A phenylalanine near the C-terminus of the viral histone-like protein from Anaeromyxobacter offers a binder an aromatic ring in a helix otherwise rich in lysine and alanine. The rest of the site takes in the edge of a β-strand and the helices of the protein's N-terminal half.

The target sequence is: MTQAQFFQAVAEGSQVSKVDVRQVFQAIEQIVTKSLKKEGKIPLGGLGAVKLVDRKARMGRNPATGEQIKIPARTAIKITPAKALKDAFNKKAKK

The starting design, a minibinder of 64 residues, is: SPHYEASPEAVEMIVERAEDRLTEGFAMVQEGGDSDPALERRGRRMMMDALTDYIEDILEALNQ

Predicted structure:
């Protein structure tokens, strides 16, 4: 399914025009970014949740020289799929 | 988008791909911020593409 086909399916299921669906997703884009910056997480309902995890700065060692180096902090995104979604994959795999 | 068969391993692969793309996009948003609004917009687009692809990959894998 392409993104265009996905937006069309949402429009048909919601009785909202495809143009309006695109505008809704643009608004969701801004909300997702804002909520991750402010709260570090956003729920996705039946698809699970998205959250920031911080990998803190730490000291490491250059394996080529043995020198101690600083490994900078970074922020990563983690997705936790909803249990119902994981269960659906497990049922399909048993077939 | 890659095609996945339904399995517990497919969920992990779909999740990991989405996590990597979201991480990269969010880094672009943070780097762009006040100093480079175009980079911030590209990062936001990458994050939304990652989320919509995540949804599509999940649905495709379940519909096989």
């Amino acid at each position: 399914m392409t993104q265009a086909q996905f937006f069309q399916a949402v429009a048909e299921g919601s009785q909202v025009s495809k143009v309006d669906v695109r505008q809704v997703f643009q608004a969701i884009e801004q909300i997702v970014t804002k909520s991750l910056k402010k709260e570090g997480k956003i729920p996705l309902g039946g698809l699970g949740a998205v959250k920031l995890v911080d990998r803190k700065a730490r000291m490491g060692r250059n394996p080529a020289t043995g020198e101690q180096i600083k490994i900078p902090a970074r922020t990563a995104i983690k997705i936790t799929p909803a249990k119902a979604l994981k269960d659906a994959f497990n049922k399909k795999a048993k077939k | 988008s890659p095609h996945y068969e339904a399995s517990p391993e497919a969920v992990e692969m779909i999740v990991e791909r989405a996590e990597d793309r979201l991480t990269e996009g969010f880094a672009m948003v943070q780097e762009g911020g006040d100093s480079d609004p175009a980079l911030e917009r590209r990062g936001r687009r990458m994050m939304m593409d990652a989320l919509t692809d995540y949804i599509e990959d999940i649905l495709e894998a379940l519909n096989q």

All structures here are computed predictions, and all outcomes come from evaluating their interfaces rather than from measurement.

The binder meets the target with two helices. The first runs from the target's phenylalanine, F89, along the strand from A76 to I79 and on to L36 and K37. The second crosses the target's N-terminal helices near E29 and F6, then returns to F89. Each mutant is compared with the baseline, the best design so far, which at first is the starting design.

The mutant P8A, at the beginning of the binder's first helix, leaves predicted binding unchanged. The proline only grazes target N90 and A93, and the alanine has no lasting contact. Nearby, binder Y4 gains target A93 as binder A6 loses target K92. The proline seems to contribute little, and the swap is not kept.

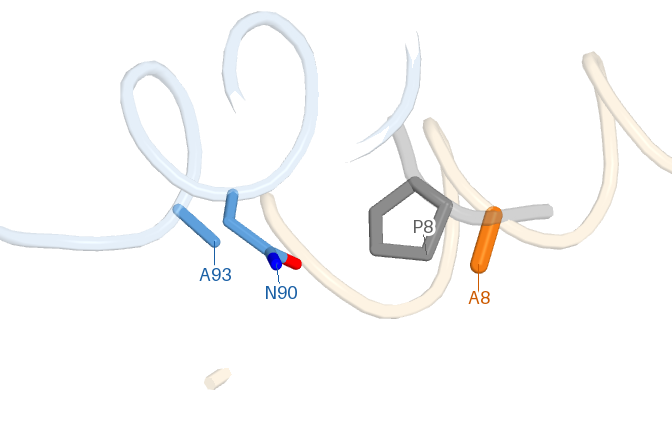
P8A beside target N90 and A93, with the old side chain in gray, the new one in orange and target residues in blue. Only one of the repeated predictions is pictured each time, with dashes for its possible hydrogen bonds; the discussion ignores those that don't recur across predictions.

E19W, in the middle of the first helix, ranks far worse. The glutamate lies against target I77, K78 and I79 and hydrogen bonds to the backbone of I79. Tryptophan is much bulkier and cannot accept a hydrogen bond as a carboxylate does. That may be the cause, but the mutant cannot be placed reliably on the target, so its contacts are unknown.

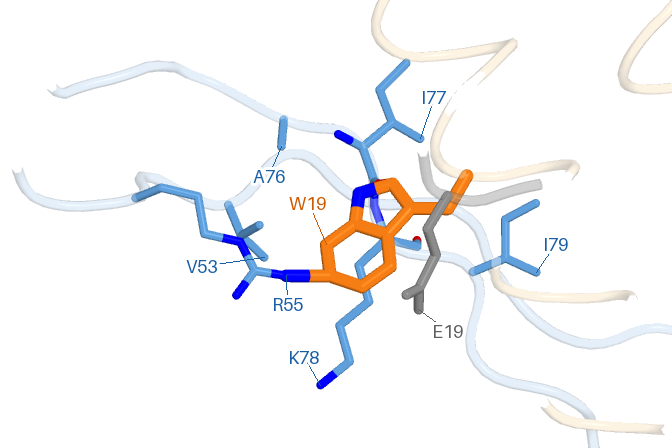
E19W with the target strand from A76 to I79 and nearby V53 and R55.

With L62A, at the end of the second helix, the modelled interaction stays about as strong. Leucine touches target A88 and F89, and its backbone hydrogen bonds to target K92. Alanine retains only the F89 contact, which suggests that the others are dispensable. The baseline keeps its leucine.

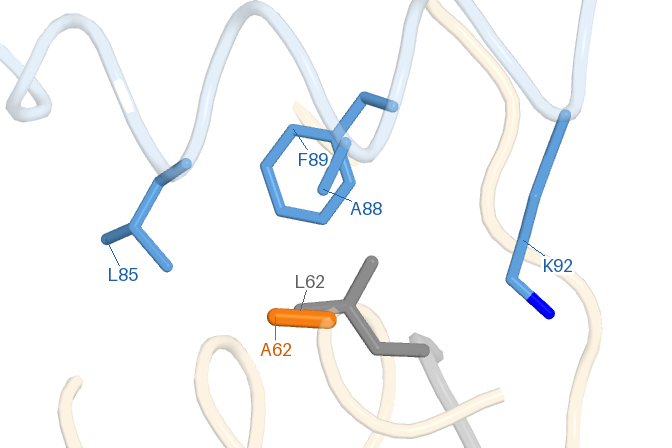
L62A with target L85, A88, F89 and K92.

The first-helix swap V15Y ranks level with the baseline and is set aside. Valine and tyrosine both rest on target P81, so the large ring finds no additional partner. Small shifts in packing elsewhere bring no net benefit.

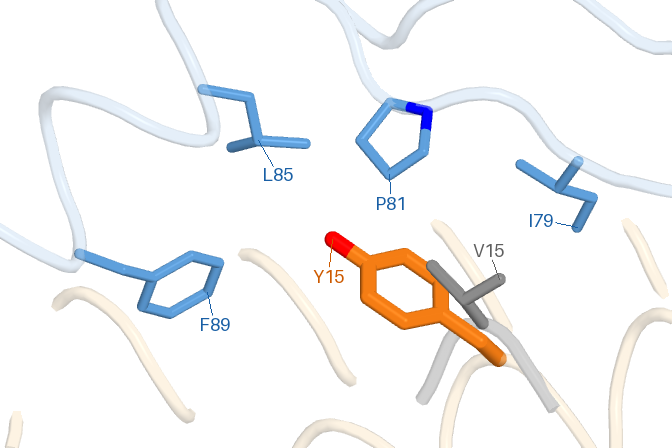
V15Y with target I79, P81, L85 and F89.

E40Q, early in the second helix, is expected to leave affinity much as it is. The glutamate forms a salt bridge with target K37, whereas neutral glutamine makes no persistent contact. Salt bridges appear between binder E19 and target K78 and between binder R44 and target E29. These may compensate, or the original pair may be worth little, as is common for charges exposed to water. E40 stays.

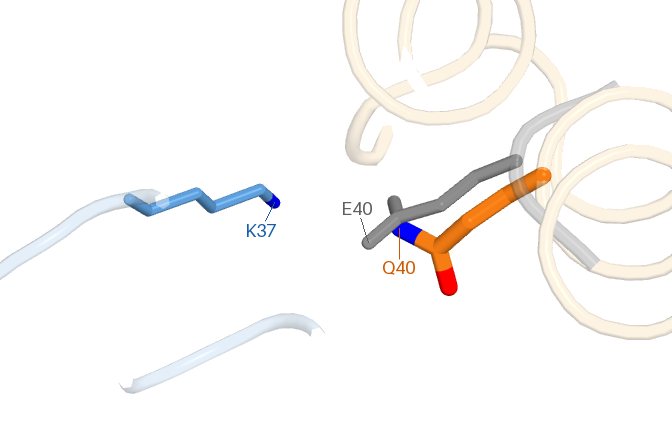
E40Q and target K37.

The double mutant E19K and I58F, with a swap in each helix, ranks worse. In the baseline, binder E19 holds the target strand and binder I58 sits against target L85 and F89. The mutant's binding geometry is uncertain. A lysine beside target K78 could be repelled, and a phenylalanine could crowd target F89, but the two effects cannot be separated.

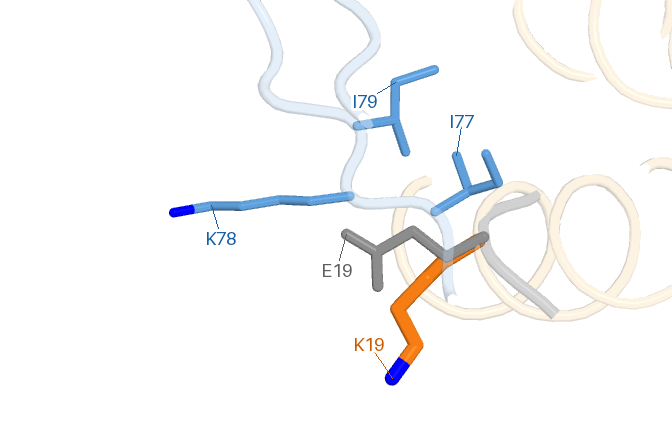
E19K with target I77, K78 and I79.

Pairing T23F with F26S in the first helix greatly reduces predicted binding. Binder T23 touches target A76 and hydrogen bonds to the backbone of I77, while binder F26 nestles among target L36, K37, L52, T75 and I77. No dependable arrangement emerges for the mutant. One swap removes a hydroxyl at the strand edge and the other a large nonpolar surface, so either or both could be responsible. Neither is kept.

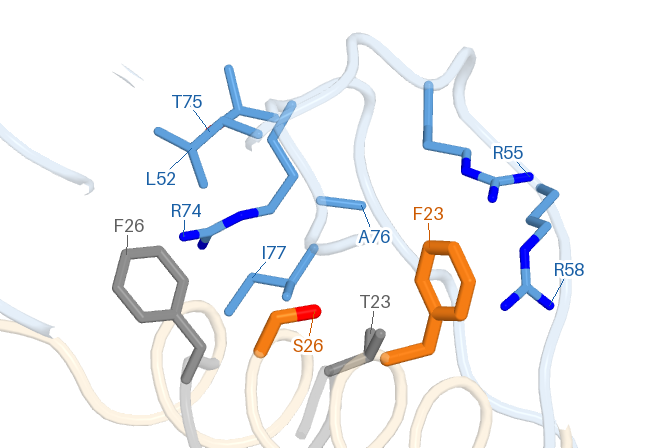
T23F and F26S with target residues including L52, T75, A76 and I77.

V15L makes no appreciable difference to the ranking. Leucine keeps the valine's contact with target P81 and extends to I79, but binder Y54 loses its hydrogen bond to the backbone of target L47. As with tyrosine, extra size at this position brings no net gain, and the starting design remains the baseline.

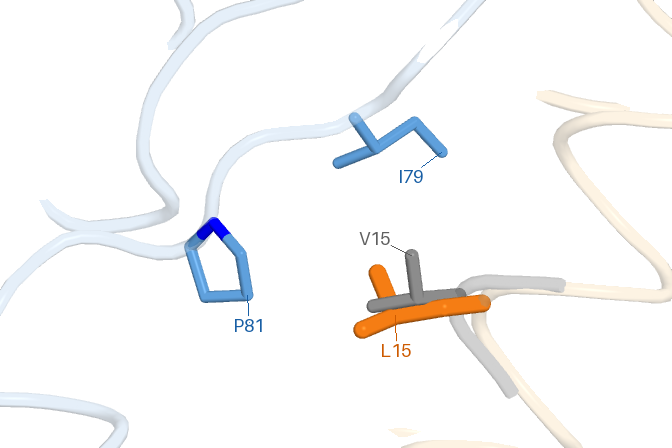
V15L with target I79 and P81.

With V11L, one turn earlier in the same helix, the modelled interaction gets much stronger. Valine reaches only target F89. Leucine, longer by a carbon, lies against P81, L85 and K86 as well, and binder I14 now also meets target F89. The likely reason is that leucine fills a largely nonpolar recess that valine leaves partly empty. This mutant becomes the baseline.

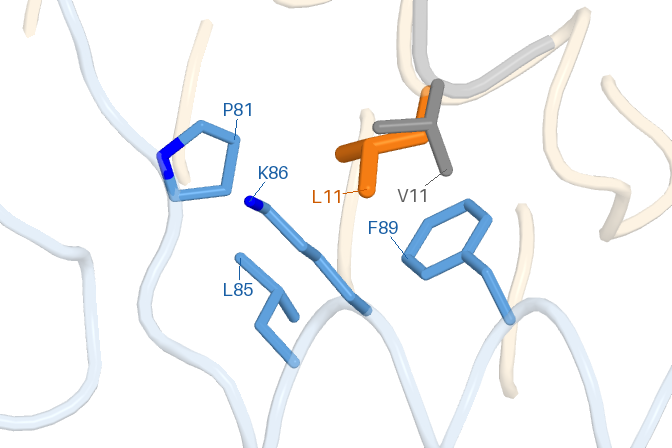
V11L with target P81, L85, K86 and F89.

Predicted binding is unchanged by L51W, in the middle of the second helix. In this baseline the leucine only brushes target V32 and L44, and tryptophan presses against both and against V50. However, binder E19 and L22 lose some packing on the target strand, and binder Y54 loses its hydrogen bond to target L47. The local gain may be paid for elsewhere, and the swap is not adopted.

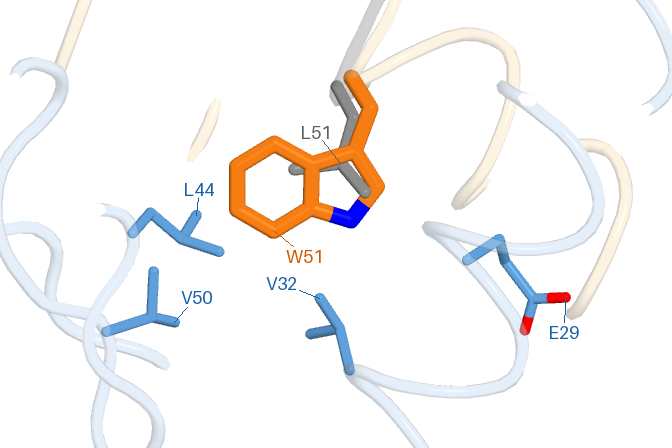
L51W with target E29, V32, L44 and V50.

The charge reversal R44E, in the second helix, ranks about the same as the baseline. Arginine forms a salt bridge with target E29 but lies close to the positive target K37. Glutamate still touches E29, now as a like charge. Between oppositely charged neighbors, neither sign seems to have a clear advantage, and R44 stays.

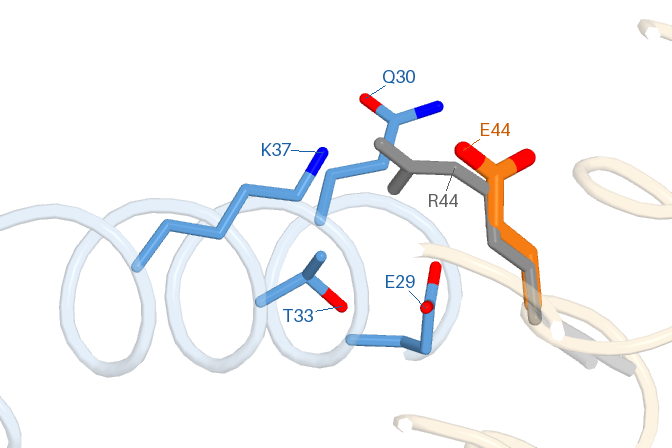
R44E with target E29, Q30, T33 and K37.

Together, Q30R at the end of the first helix and L59Y late in the second improve predicted binding. The glutamine has no regular partner, and arginine just reaches target T75. Tyrosine settles against target F6, which leucine only skims, and binder M48 gains a contact with target F25. Aromatic packing is a plausible contributor, but neither swap is tested alone. Both pass into the baseline.

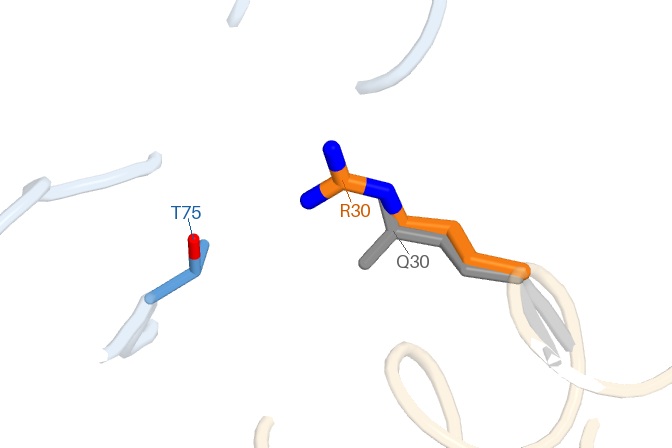
Q30R and target T75.

F26W, in the first helix, is expected to reduce affinity. Both rings contact target L36, K37 and L52, but tryptophan trades I77 for T75. Contacts also shift along the second helix, where binder R44 loses its salt bridge to target E29. The pocket appears to fit phenylalanine better than the larger indole, and F26 is retained.

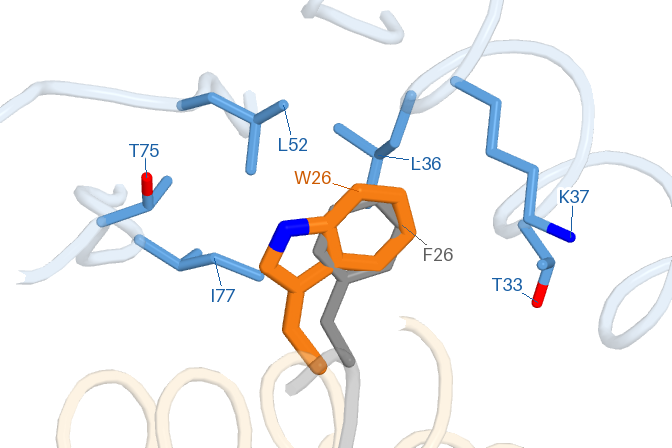
F26W with target T33, L36, K37, L52, T75 and I77.

The mutant combining L11Q and V29A, at opposite ends of the first helix, ranks worse and is dropped. Glutamine keeps the leucine's contacts with target K86 and F89 but loses P81 and L85. Binder V29 has only glancing contact with target T33 and K37, and alanine with T33 alone. A polar amide in the nonpolar recess is the likelier cause, although V29A may share in the loss.

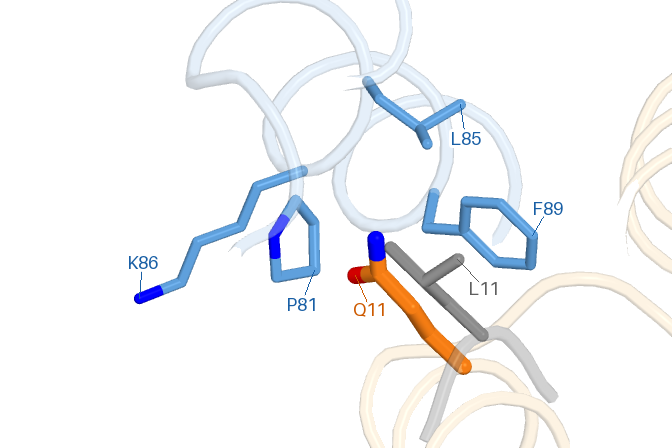
L11Q with target P81, L85, K86 and F89.

R44M weakens the modelled interaction. Methionine lies against target E29 and Q30 and cannot form the arginine's salt bridge with E29. Yet R44E also gives up that bridge, at no evident cost in an earlier baseline, so the bridge alone is a poor explanation. This polar patch may simply suit a charged side chain better than a nonpolar one. Arginine remains.

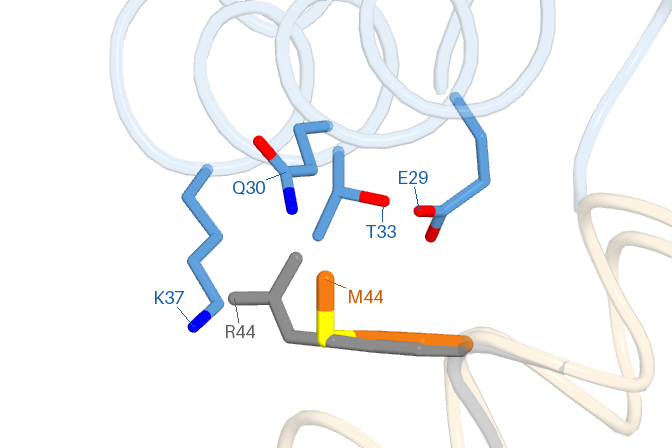
R44M with target E29, Q30, T33 and K37.

The second-helix swap E56M is expected to enhance affinity. Glutamate touches target M1 and F6, both with nonpolar side chains. Methionine keeps these contacts and adds T2 and Q3, while binder D53 gains a hydrogen bond to target Q3. A flexible, uncharged chain can probably cover this surface without the cost of stripping water from a carboxylate. E56M joins the baseline.

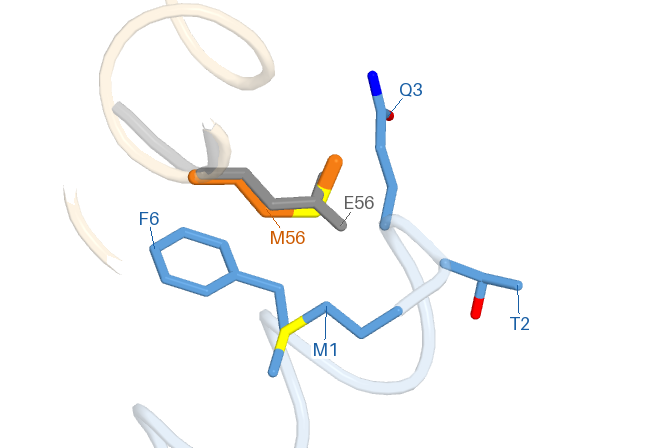
E56M with target M1, T2, Q3 and F6.

Made in this baseline, E19W again ranks far worse, and this time the model shows its contacts. Tryptophan still lies on target I77 and K78, but the glutamate's salt bridge to K78 is gone, as are its packing and backbone hydrogen bond with I79. Bulk apparently cannot replace these polar interactions, so E19 stays.

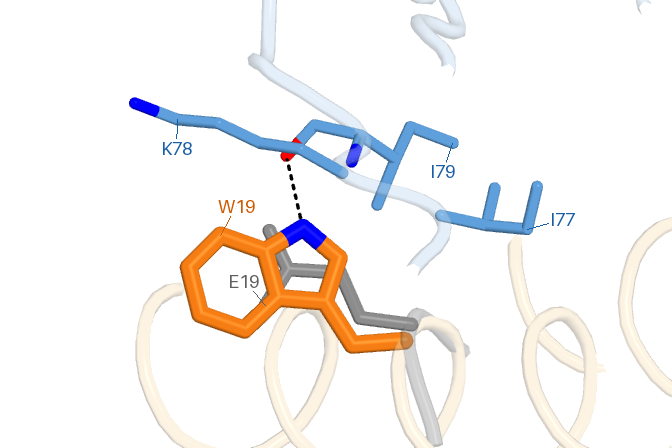
E19W with target I77, K78 and I79.

M48G, in the second helix, has no clear effect on predicted binding. Methionine spreads over target F25, Q26 and E29, whereas glycine scarcely reaches E29. Other contacts come and go, but they do not explain why removing a whole side chain costs so little. The swap is not carried forward.

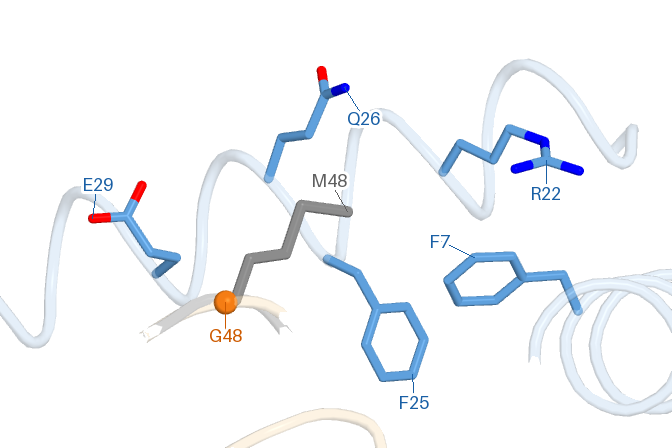
M48G with target F7, R22, F25, Q26 and E29.

When D53V and M56F are made together in the second helix, the modelled interaction gets weaker. Valine loses the aspartate's hydrogen bond to target Q3. Phenylalanine keeps the methionine's contacts with target M1, T2 and F6 but also loses Q3, and binder E60 lets go of target M1. A looser hold on the target's N-terminus may account for the result, though it cannot be assigned to either swap. Both are discarded.

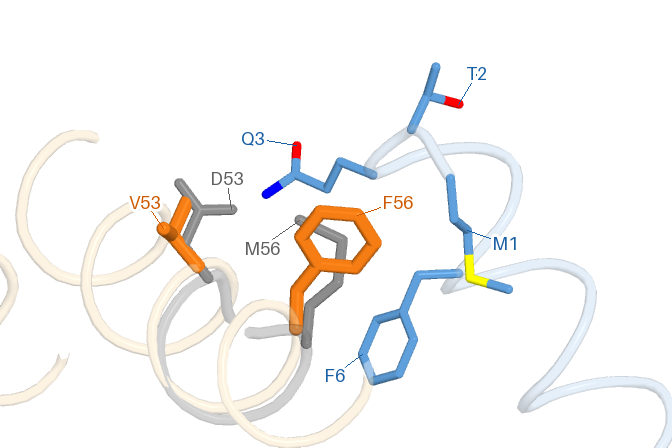
D53V and M56F with target M1, T2, Q3 and F6.

The best design of the series carries V11L, Q30R, E56M and L59Y. It ranks far better than the starting design, and its interface is predicted with confidence.

Its sequence is: SPHYEASPEALEMIVERAEDRLTEGFAMVREGGDSDPALERRGRRMMMDALTDYIMDIYEALNQ

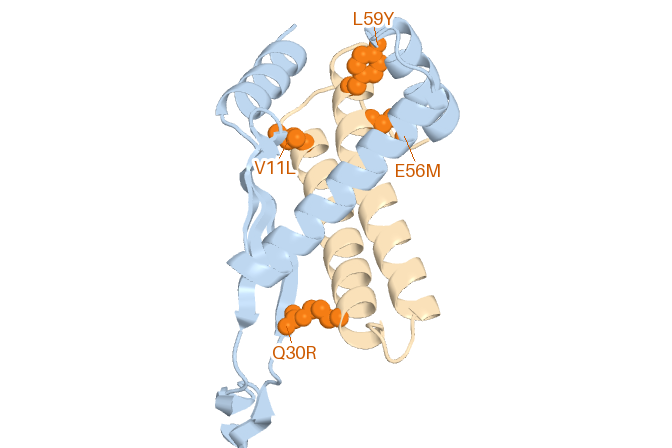
The final complex, with the target in pale blue, the binder in pale orange and the side chains that differ from the start as orange spheres.

Against this target, the predictions favor nonpolar side chains matched in size to their surroundings. Binder position 11 does best with leucine, which reaches into the recess formed by target P81, L85, K86 and F89. Position 26 prefers phenylalanine to tryptophan among target L36, L52 and I77, and position 56 prefers methionine to glutamate over the target's N-terminus. Binder R30 and Y59 are favored as a pair, although neither holds a steady contact in the final model.

The favored polar contacts lie along the target strand, where binder E19 hydrogen bonds to the backbone and pairs with target K78. The hydrogen bonds from binder T23 to target I77 and from binder D53 to target Q3 also look worth preserving, though that evidence comes only from double mutants. Binder position 44 accepts either charge but fares worse with methionine.

The swaps tried at binder positions 8, 15, 40, 48, 51 and 62 make little difference, even when they add contacts. What the predictions most strongly disfavor is disturbing the first helix where it meets the target strand, whether by putting tryptophan in place of E19 or by giving up the hydroxyl of T23 and the ring of F26 together.